**Antibody Recognition of a Phosphoglycerate Mutase: A Study in Successive Substitutions**

The target is a phosphoglycerate mutase from Micromonosporaceae, shown in a sequence that may be only one domain of the protein. Enzymes of this name are best known from glycolysis, where they shift a phosphate group between two positions on phosphoglycerate.

Target sequence: MRHGATAFTAQRRYSGRGDVPLSDTGLAQARATAARVKALAPTVAAIVTSPLVRCMRTAEVIAGTLGGEVPVEVEPDLVECDFGEWEGRTFSEVRAQWPDEMDAWLGSTEEAPPGGESFRAVATRVRRVVATLHKGYPESTLVVVSHVSPLKILLRDALAAGDAFLHRLYLDPAGLSIVDMWADGGVAVRMVNETAHLA

The site combines helices, strands and loops. Pro51, Leu52, Val53, Met56, Val74, Pro76 and Val79 offer nonpolar surface. Around them lie acids (Glu60, Glu73, Glu75, Asp77) and bases (Arg17, Arg125, Arg128, Lys135), while Ala63, Gly64, Gly67 and Gly68 present little side chain at all.

The binder is an antibody Fv, a heavy and a light variable domain, with residues numbered sequentially along each chain.

Starting design, heavy then light: VH: QVQLVESGGGSVQPGRSLRLSCEASGFTFSDVIMHWVRQPPGKGLEWVSSISKDASFIAYADSVKGRFTISRDNARNSLYLQMNSLRLEDTAFYYCAKNDPEIRLSIFVMDYWGQGTLVTVSS VL: QSVLTQPPSASGTPGQRVTISCSGSSSIFYGNHVYWYQQLPGTAPKLLIYRNNKRLSGVPDRFSGSRSGTSASLAISGLRSEDEADYYCAAQVLSGGIQFVFGTGTKVTVL

Predicted structure:
Amino acid sequence: MRHGATAFTAQRRYSGRGDVPLSDTGLAQARATAARVKALAPTVAAIVTSPLVRCMRTAEVIAGTLGGEVPVEVEPDLVECDFGEWEGRTFSEVRAQWPDEMDAWLGSTEEAPPGGESFRAVATRVRRVVATLHKGYPESTLVVVSHVSPLKILLRDALAAGDAFLHRLYLDPAGLSIVDMWADGGVAVRMVNETAHLA
Amino acid sequence: QVQLVESGGGSVQPGRSLRLSCEASGFTFSDVIMHWVRQPPGKGLEWVSSISKDASFIAYADSVKGRFTISRDNARNSLYLQMNSLRLEDTAFYYCAKNDPEIRLSIFVMDYWGQGTLVTVSS
Amino acid sequence: QSVLTQPPSASGTPGQRVTISCSGSSSIFYGNHVYWYQQLPGTAPKLLIYRNNKRLSGVPDRFSGSRSGTSASLAISGLRSEDEADYYCAAQVLSGGIQFVFGTGTKVTVL
């Protein structure tokens, strides 16, 4: 799932490695999604979260709703893309100041924001996480709390989609997706960006 | 065999700087999270800082934020701690430590520690 | 700030069971793992227990960890002279960002 809303969500600003906290709205969203997770998954082996505070707080709310006995595991490879010089700026501000760099970035996962991280680099670390979770939690249900870029890459790979997927999907704050993975390598995506619980 | 060797400790006056190094061997350095933990002489352990495999995530204890900088050079198998604006309370043995590569999804599974280097801050 | 409180000392004779407590606020233990570290005199610490009750490879099975609510404990059964050391619990906490906190430490003496 994606973490709840922050102040940057409302302002439509790139939020990367800056450790921006949840807003009050984001905390309410986290509670609503935690209730939905409890209804969908009676047994959760672990909550696996990015170490950034907006994800940690979301994971903490989920753990509390699930009864507090479900461990919260922290995975640094789940941090958001490093947006470098684009951190805290809007799409329009970035388009105005870095038009060629933005066109390059939109056209290739190998291109990075100035001083930042490419989506190819994000994909490399996300694949390490998926391999780790698949091996370490056989026949288990996990809740993964992360950010837009890592989650889109996970979903792109699960759907065997092309790179254009990364710019065509929107993931709402506290939106919920479900991916099934089998020991034989089978993958199925059951749900993408459920938000009905956030109404 | 795993080795972690700290160096760069010494005596300095308050307000000065020191840079600690930790040289790693016997494991794939780029595959593990690294840590600094300190222990004032005769006292308990205090976590100082942690750095992820590719430095994509870094954390500091509140007592050192803004004064200390952790870094790593994966090509040289080296971990560093730049300590600025040193205070009397920074006097301690400084250990580097690594995570267990077999225990994933935990930042603080510090399975092997160096022998430490002493930093003394005194007037 | 966040504190994990341990008794300053514990003692036993060889073969006895010694239990070390570790207590903190509910915010410290909420969804968090407890770790246990051993420090033999004049040496660097070593990890014994992670994820509340899991022994690191090579740790004898006479060491066991448990957690209940805001309290955790390390038990040493069949106490041996080589177990004389300082023992620290530890946990990660969220305080504006991620933090790691060691307990106050317990010196175990073998009589």

In the starting model, heavy Phe57 lies against Pro51 and Leu52, heavy Leu105 spans Glu73, Glu75, Thr132, Leu133 and Tyr137, and light Arg51 forms a salt bridge with Glu73. Each design below alters the working design, which is replaced only when a new one is predicted to bind more strongly. Structures and binding effects alike are computed, not measured, and may be wrong.

1. The first design carries light Tyr30Arg, in CDR-L1. It is expected to be a stronger binder and becomes the working design. Tyr30 rests on target Gly64, and its side chain hydrogen-bonds to that residue's backbone. Arg30 gives this up and only grazes Gly64 and Gly68. The listed contacts therefore do not explain the gain.

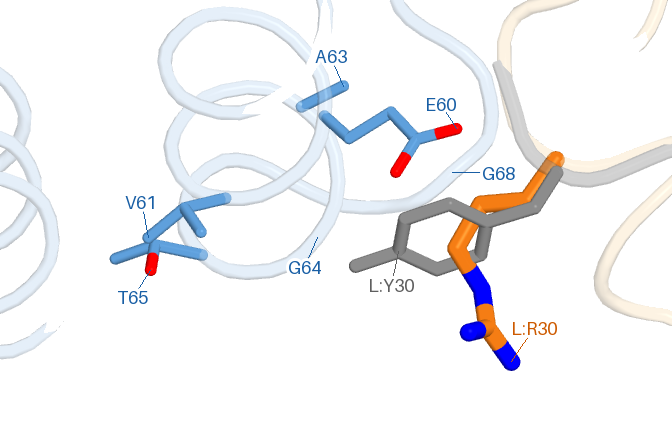
Light Tyr30Arg near target Glu60, Ala63, Gly64 and Gly68, with the old side chain gray, the new one orange and the target's residues blue. Throughout, dashed lines are the polar contacts of just the one model drawn; the text goes by what most predictions agree on, which may be fewer bonds.

2. Here the substitution is heavy Phe57Tyr, in CDR-H2. It is predicted to weaken binding greatly, and the working design stands. Phe57 covers target Pro51 and Leu52; Tyr57 keeps Pro51 but loses Leu52. The two side chains differ only by a hydroxyl, so a likely reason is that this polar group is poorly suited to a nonpolar patch.

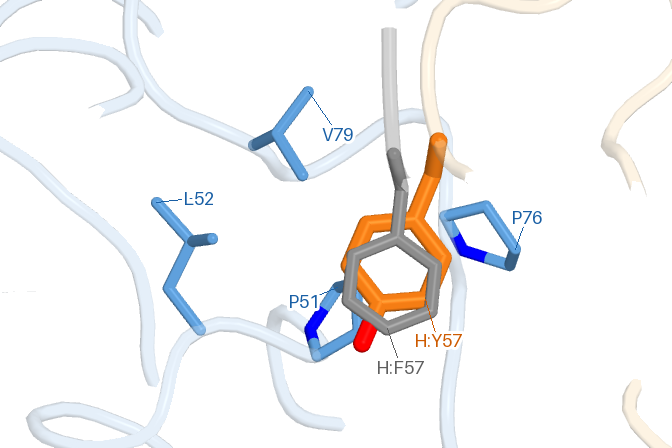
Heavy Phe57Tyr beside target Pro51, Leu52, Pro76 and Val79.

3. Two heavy-chain substitutions come together: Lys53Glu in CDR-H2 and Ile107Val in CDR-H3. Predicted binding is much reduced, and the pair is dropped. Lys53 forms a salt bridge with target Asp77, although it also sits near the like-charged Arg128. Glu53 instead brings a negative charge close to Asp77, probably an unfavorable exchange. Val107 keeps Pro76 but loses Val74. The design cannot say which change costs more.

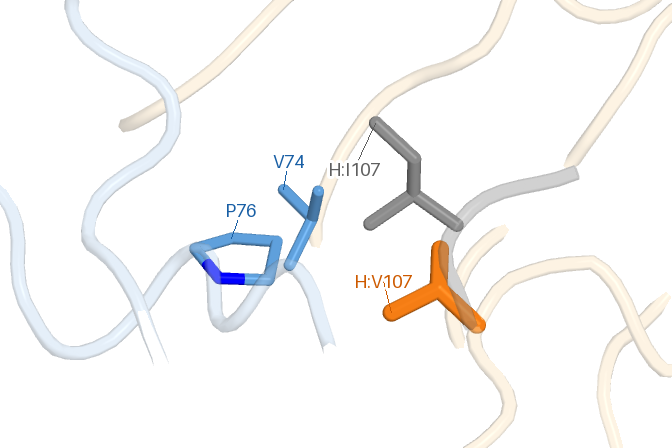
Heavy Ile107Val beside target Val74 and Pro76.

4. This design joins heavy Phe57Leu to light Gly31Phe, in CDR-L1. It is expected to be a weaker binder, so the working design is kept. Leu57 touches target Pro51 but no longer Leu52. Phe31 gains contact with Ala63 and retains the backbone-to-backbone hydrogen bond that Gly31 makes with Val72. The new aromatic contact does not make up for whatever is lost, but the pair leaves the blame unassigned.

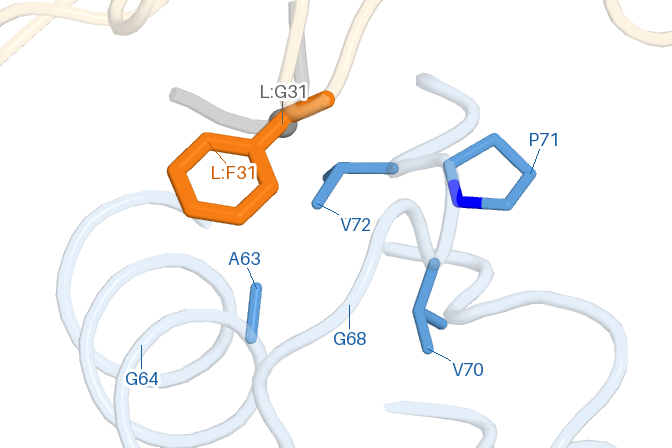
Light Gly31Phe near target Ala63, Gly64, Gly68 and Val72.

5. Heavy Ser56Glu and heavy Phe57Leu, neighbors in CDR-H2, are introduced together. Binding is predicted to weaken, and neither is carried forward. Ser56 hydrogen-bonds through its backbone to target Arg17. Glu56 loses that bond and packs against Pro76 and Val79, with its negative charge near Asp77. Leu57 again keeps Pro51 and loses Leu52. Repulsion from Asp77 may contribute, but this design does not isolate it.

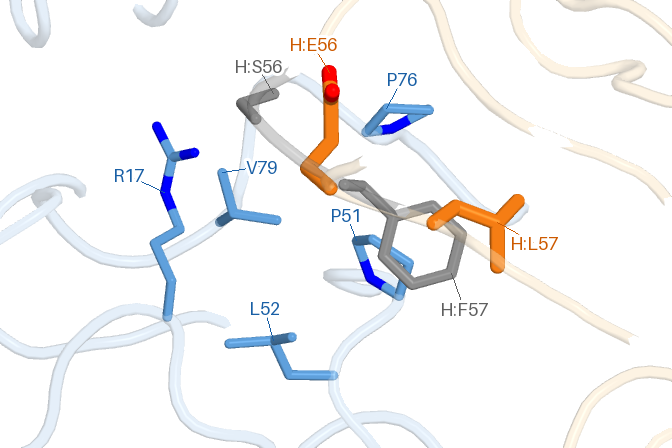
Heavy Ser56Glu and Phe57Leu beside target Arg17, Pro51, Leu52, Pro76 and Val79.

6. Heavy Phe57Leu now stands alone. It too is expected to be a weaker binder, and Phe57 stays. Contact with target Leu52 disappears while Pro51 remains, and the backbone hydrogen bond from Ser56 to Arg17 is also lost. Leucine is nonpolar but smaller than phenylalanine and has no ring, which may leave the patch less well covered. Since this substitution weakens predicted binding by itself, the two preceding designs give no clear case against Phe31 or Glu56.

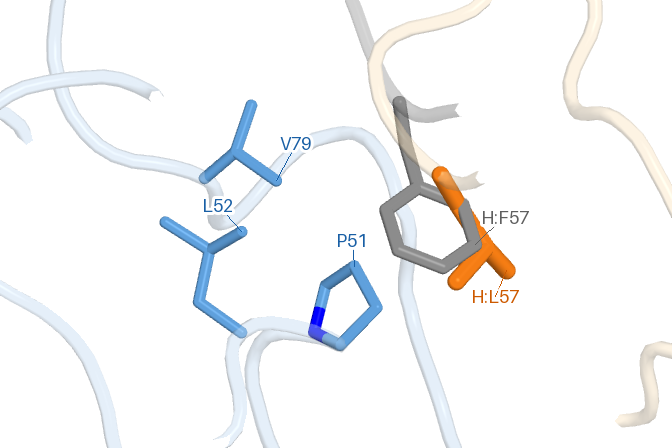
Heavy Phe57Leu beside target Pro51, Leu52 and Val79.

7. Heavy Ile107Val returns, this time with light Gly97Asn in CDR-L3. The pair is predicted to weaken binding severely, and the working design is unchanged. As before, Val107 holds target Pro76 but loses Val74, as might be expected of a shorter nonpolar side chain. Asn97, like Gly97, only skims Asp19 and Val53. The lost Val74 contact is the more visible change, though the light-chain substitution cannot be cleared.

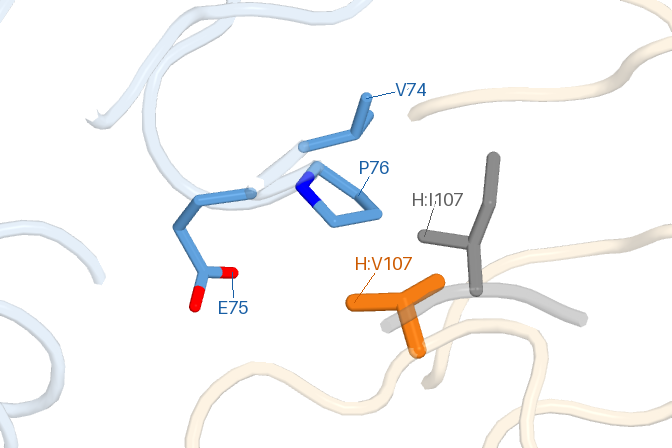
Heavy Ile107Val beside target Val74, Glu75 and Pro76.

8. In the light chain, Arg51Tyr in CDR-L2 is paired with Gly96Ile in CDR-L3. Predicted binding falls sharply, and both are set aside. Arg51 forms a salt bridge with target Glu73 and a hydrogen bond with Tyr137; Tyr51 merely brushes Glu73. Loss of the positive charge opposite an acid is a plausible cause. Ile96 makes only slight contact with Val53, much as Gly96 does, but its share in the result is unresolved.

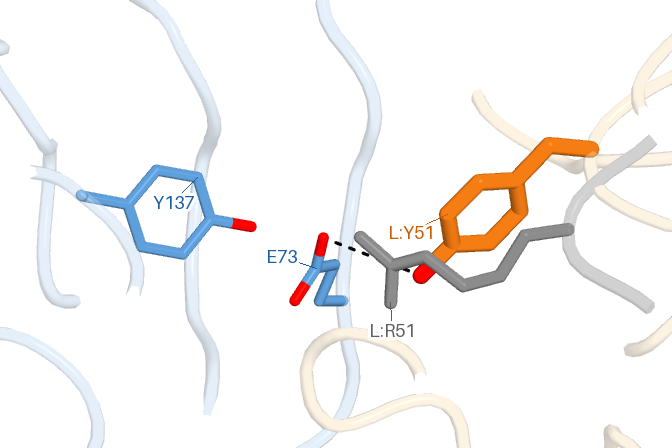
Light Arg51Tyr near target Glu73 and Tyr137.

9. Two CDR-H3 substitutions, heavy Arg104Pro and heavy Ser106Gln, are made at once. Together they are predicted to strengthen binding, and both enter the working design. Arg104 packs against target Thr132; Pro104 adds Lys135 and Gly136. Ser106 hardly meets Val74, whereas Gln106 hydrogen-bonds to Glu73, perhaps because its longer polar side chain can reach the acid. Heavy Glu102 also gains a salt bridge with Lys135. The benefit belongs to the pair, not to either one alone.

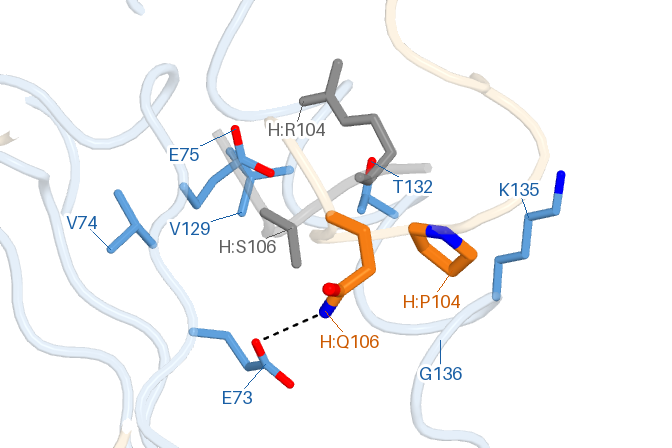
Heavy Arg104Pro and Ser106Gln near target Glu73, Val74, Thr132, Lys135 and Gly136.

10. Heavy Gln106Phe is combined with light Gly96Leu. The result is expected to be a far weaker binder, and Gln106 is retained. Phe106 packs against target Glu73 but cannot replace the hydrogen bond with its nonpolar side chain, a likely disadvantage beside an acid. Pro104 also loses Lys135 and Gly136. Leu96 touches Val53 only lightly, as Gly96 does, yet its effect is not separated.

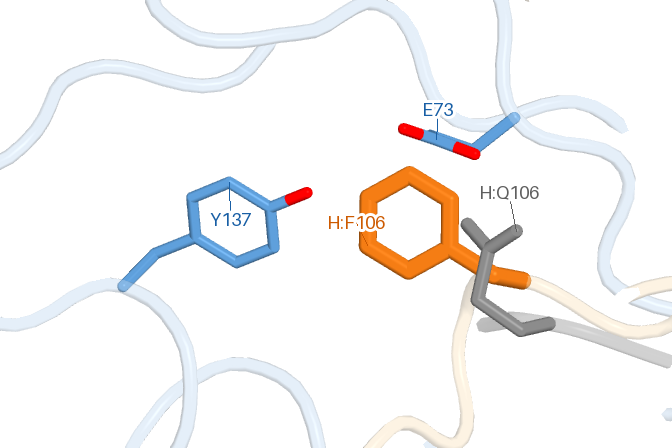
Heavy Gln106Phe near target Glu73 and Tyr137.

11. This design makes heavy Lys53Pro and light His33Gly, in CDR-H2 and CDR-L1. Predicted binding is greatly reduced, so neither is adopted. His33 packs against target Pro71 and hydrogen-bonds to Glu73; Gly33 has no side chain to do either. Pro53 also lacks a steady contact and removes a positive charge. Light Asn32 picks up a hydrogen bond to Glu73, apparently without making good the loss. Which substitution matters more remains open.

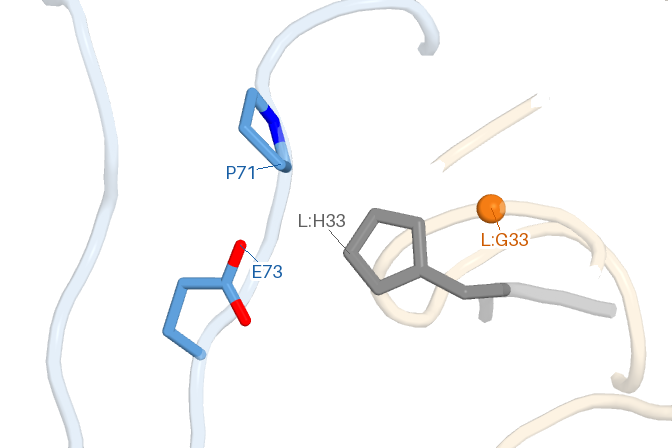
Light His33Gly beside target Pro71 and Glu73.

12. Heavy Pro101Glu and heavy Gln106Asn both fall in CDR-H3. The pair is predicted to weaken binding markedly, and the working design holds. Asn106 loses the hydrogen bond to target Glu73; it keeps the amide of glutamine on a shorter side chain, so reach may be the difficulty. Pro101 only grazes Lys135, and Glu101 has no steady contact. The salt bridge from heavy Glu102 to Lys135 also disappears, and the two causes cannot be divided.

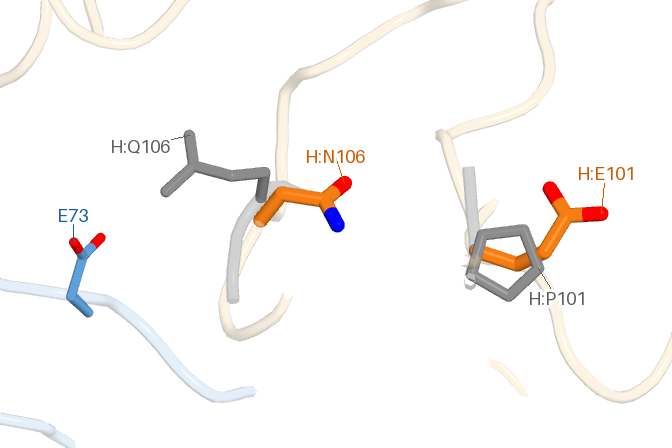
Heavy Pro101Glu and Gln106Asn near target Glu73.

13. Light Leu94Phe and light Gly96Asp are placed together in CDR-L3. Predicted binding is essentially unchanged, and the pair is not carried forward. Phe94 packs against target Met56, just as Leu94 does. Asp96 lightly touches Asp19 and Val53, where Gly96 lightly touches Val53 alone. With the main contact preserved, a level result is unsurprising.

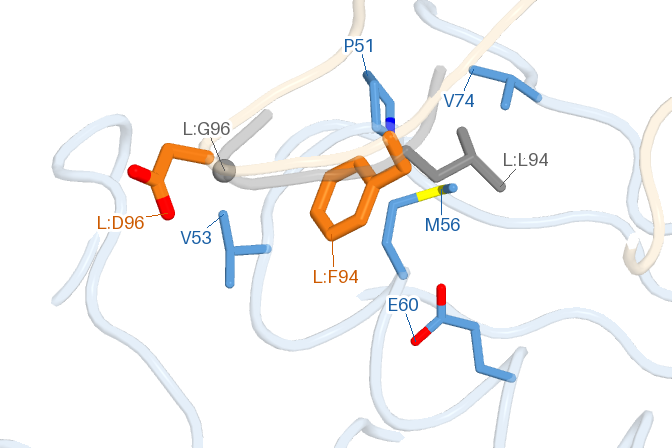
Light Leu94Phe and Gly96Asp near target Val53, Met56, Glu60 and Val74.

14. The substitutions are light Gly31Arg, in CDR-L1, and light Ile98Leu, in CDR-L3. This design is expected to be a stronger binder and becomes the working design. Gly31 barely meets target Val72. The Arg31 side chain hydrogen-bonds to the backbones of Ala63 and Gly68 and packs against Ala63 and Val72. Leu98 exchanges Pro51 and Val74 for Met56. The new polar contacts of Arg31 may help, but the gain is shared with Leu98.

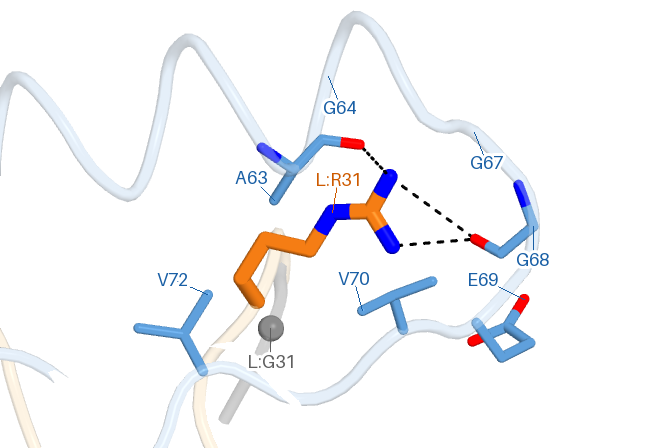
Light Gly31Arg near target Ala63, Gly64, Gly68 and Val72.

15. Light Leu94Met is tested alone. It leaves predicted binding about where it was, and Leu94 remains. Met94 keeps target Met56 and adds Val53. Both side chains are nonpolar and similar in size, which fits the near-equal result; the extra contact brings no evident benefit.

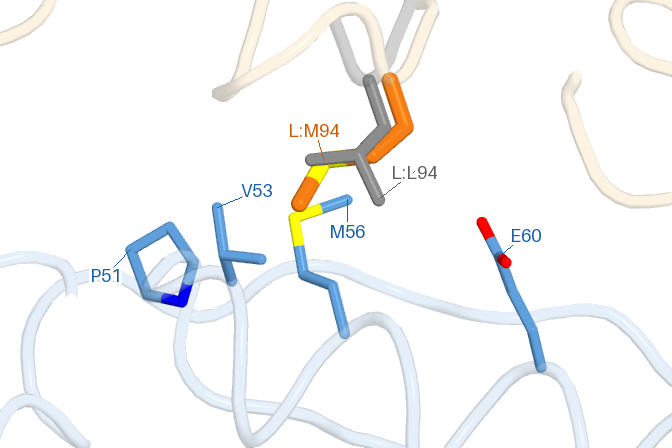
Light Leu94Met near target Val53, Met56 and Glu60.

The best design overall is therefore the one with light Tyr30Arg, Gly31Arg and Ile98Leu, and heavy Arg104Pro and Ser106Gln. It is predicted to bind far more strongly than the starting design, and its modelled interface is confident. Whether it binds in reality is unknown.

Final design, heavy then light: VH: QVQLVESGGGSVQPGRSLRLSCEASGFTFSDVIMHWVRQPPGKGLEWVSSISKDASFIAYADSVKGRFTISRDNARNSLYLQMNSLRLEDTAFYYCAKNDPEIPLQIFVMDYWGQGTLVTVSS VL: QSVLTQPPSASGTPGQRVTISCSGSSSIFRRNHVYWYQQLPGTAPKLLIYRNNKRLSGVPDRFSGSRSGTSASLAISGLRSEDEADYYCAAQVLSGGLQFVFGTGTKVTVL

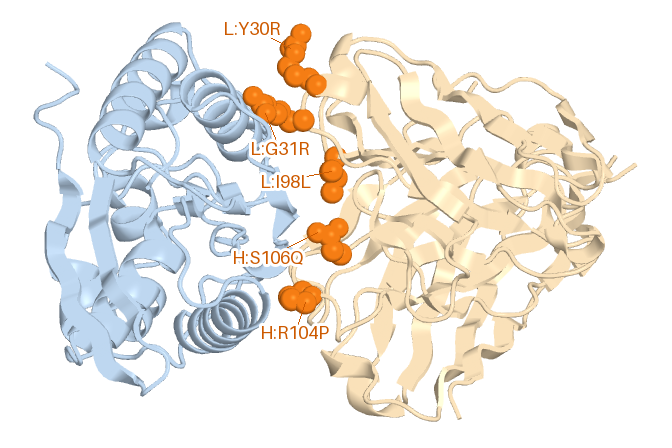
The whole final complex, with the target pale blue, the binder pale orange and the side chains that differ from the start shown as orange spheres.

**What this target wants from a binder**

The predictions favor a nonpolar, aromatic side chain at heavy 57, against target Pro51 and Leu52. Phenylalanine serves best of those tried: leucine alone weakens predicted binding, and tyrosine alone weakens it more. At heavy 107, isoleucine reaches both Val74 and Pro76. Valine loses Val74 and appears in two much weaker designs, though each time with a partner.

Target Glu73 favors side chains that can hydrogen-bond or carry a positive charge: glutamine at heavy 106, histidine at light 33 and arginine at light 51. Phenylalanine or asparagine at heavy 106, glycine at light 33 and tyrosine at light 51 all coincide with large predicted losses, but always in pairs. Lysine at heavy 53 likewise looks worth keeping near Asp77, despite Arg128 nearby; glutamate and proline there both occur in much weaker pairs.

Around Ala63, Gly64 and Gly68, arginine is favored at light 30 on its own evidence, and at light 31 together with leucine at light 98. Proline at heavy 104 is supported only alongside Gln106. Light 94 is tolerant: leucine and methionine are predicted to perform alike, and phenylalanine does so in a pair.

The predictions advise against placing a polar group on the Pro51–Leu52 patch, trimming the side chain that reaches Val74, or giving up polar partners of Glu73. An acid facing Asp77 is also a doubtful choice, though no design tests it alone.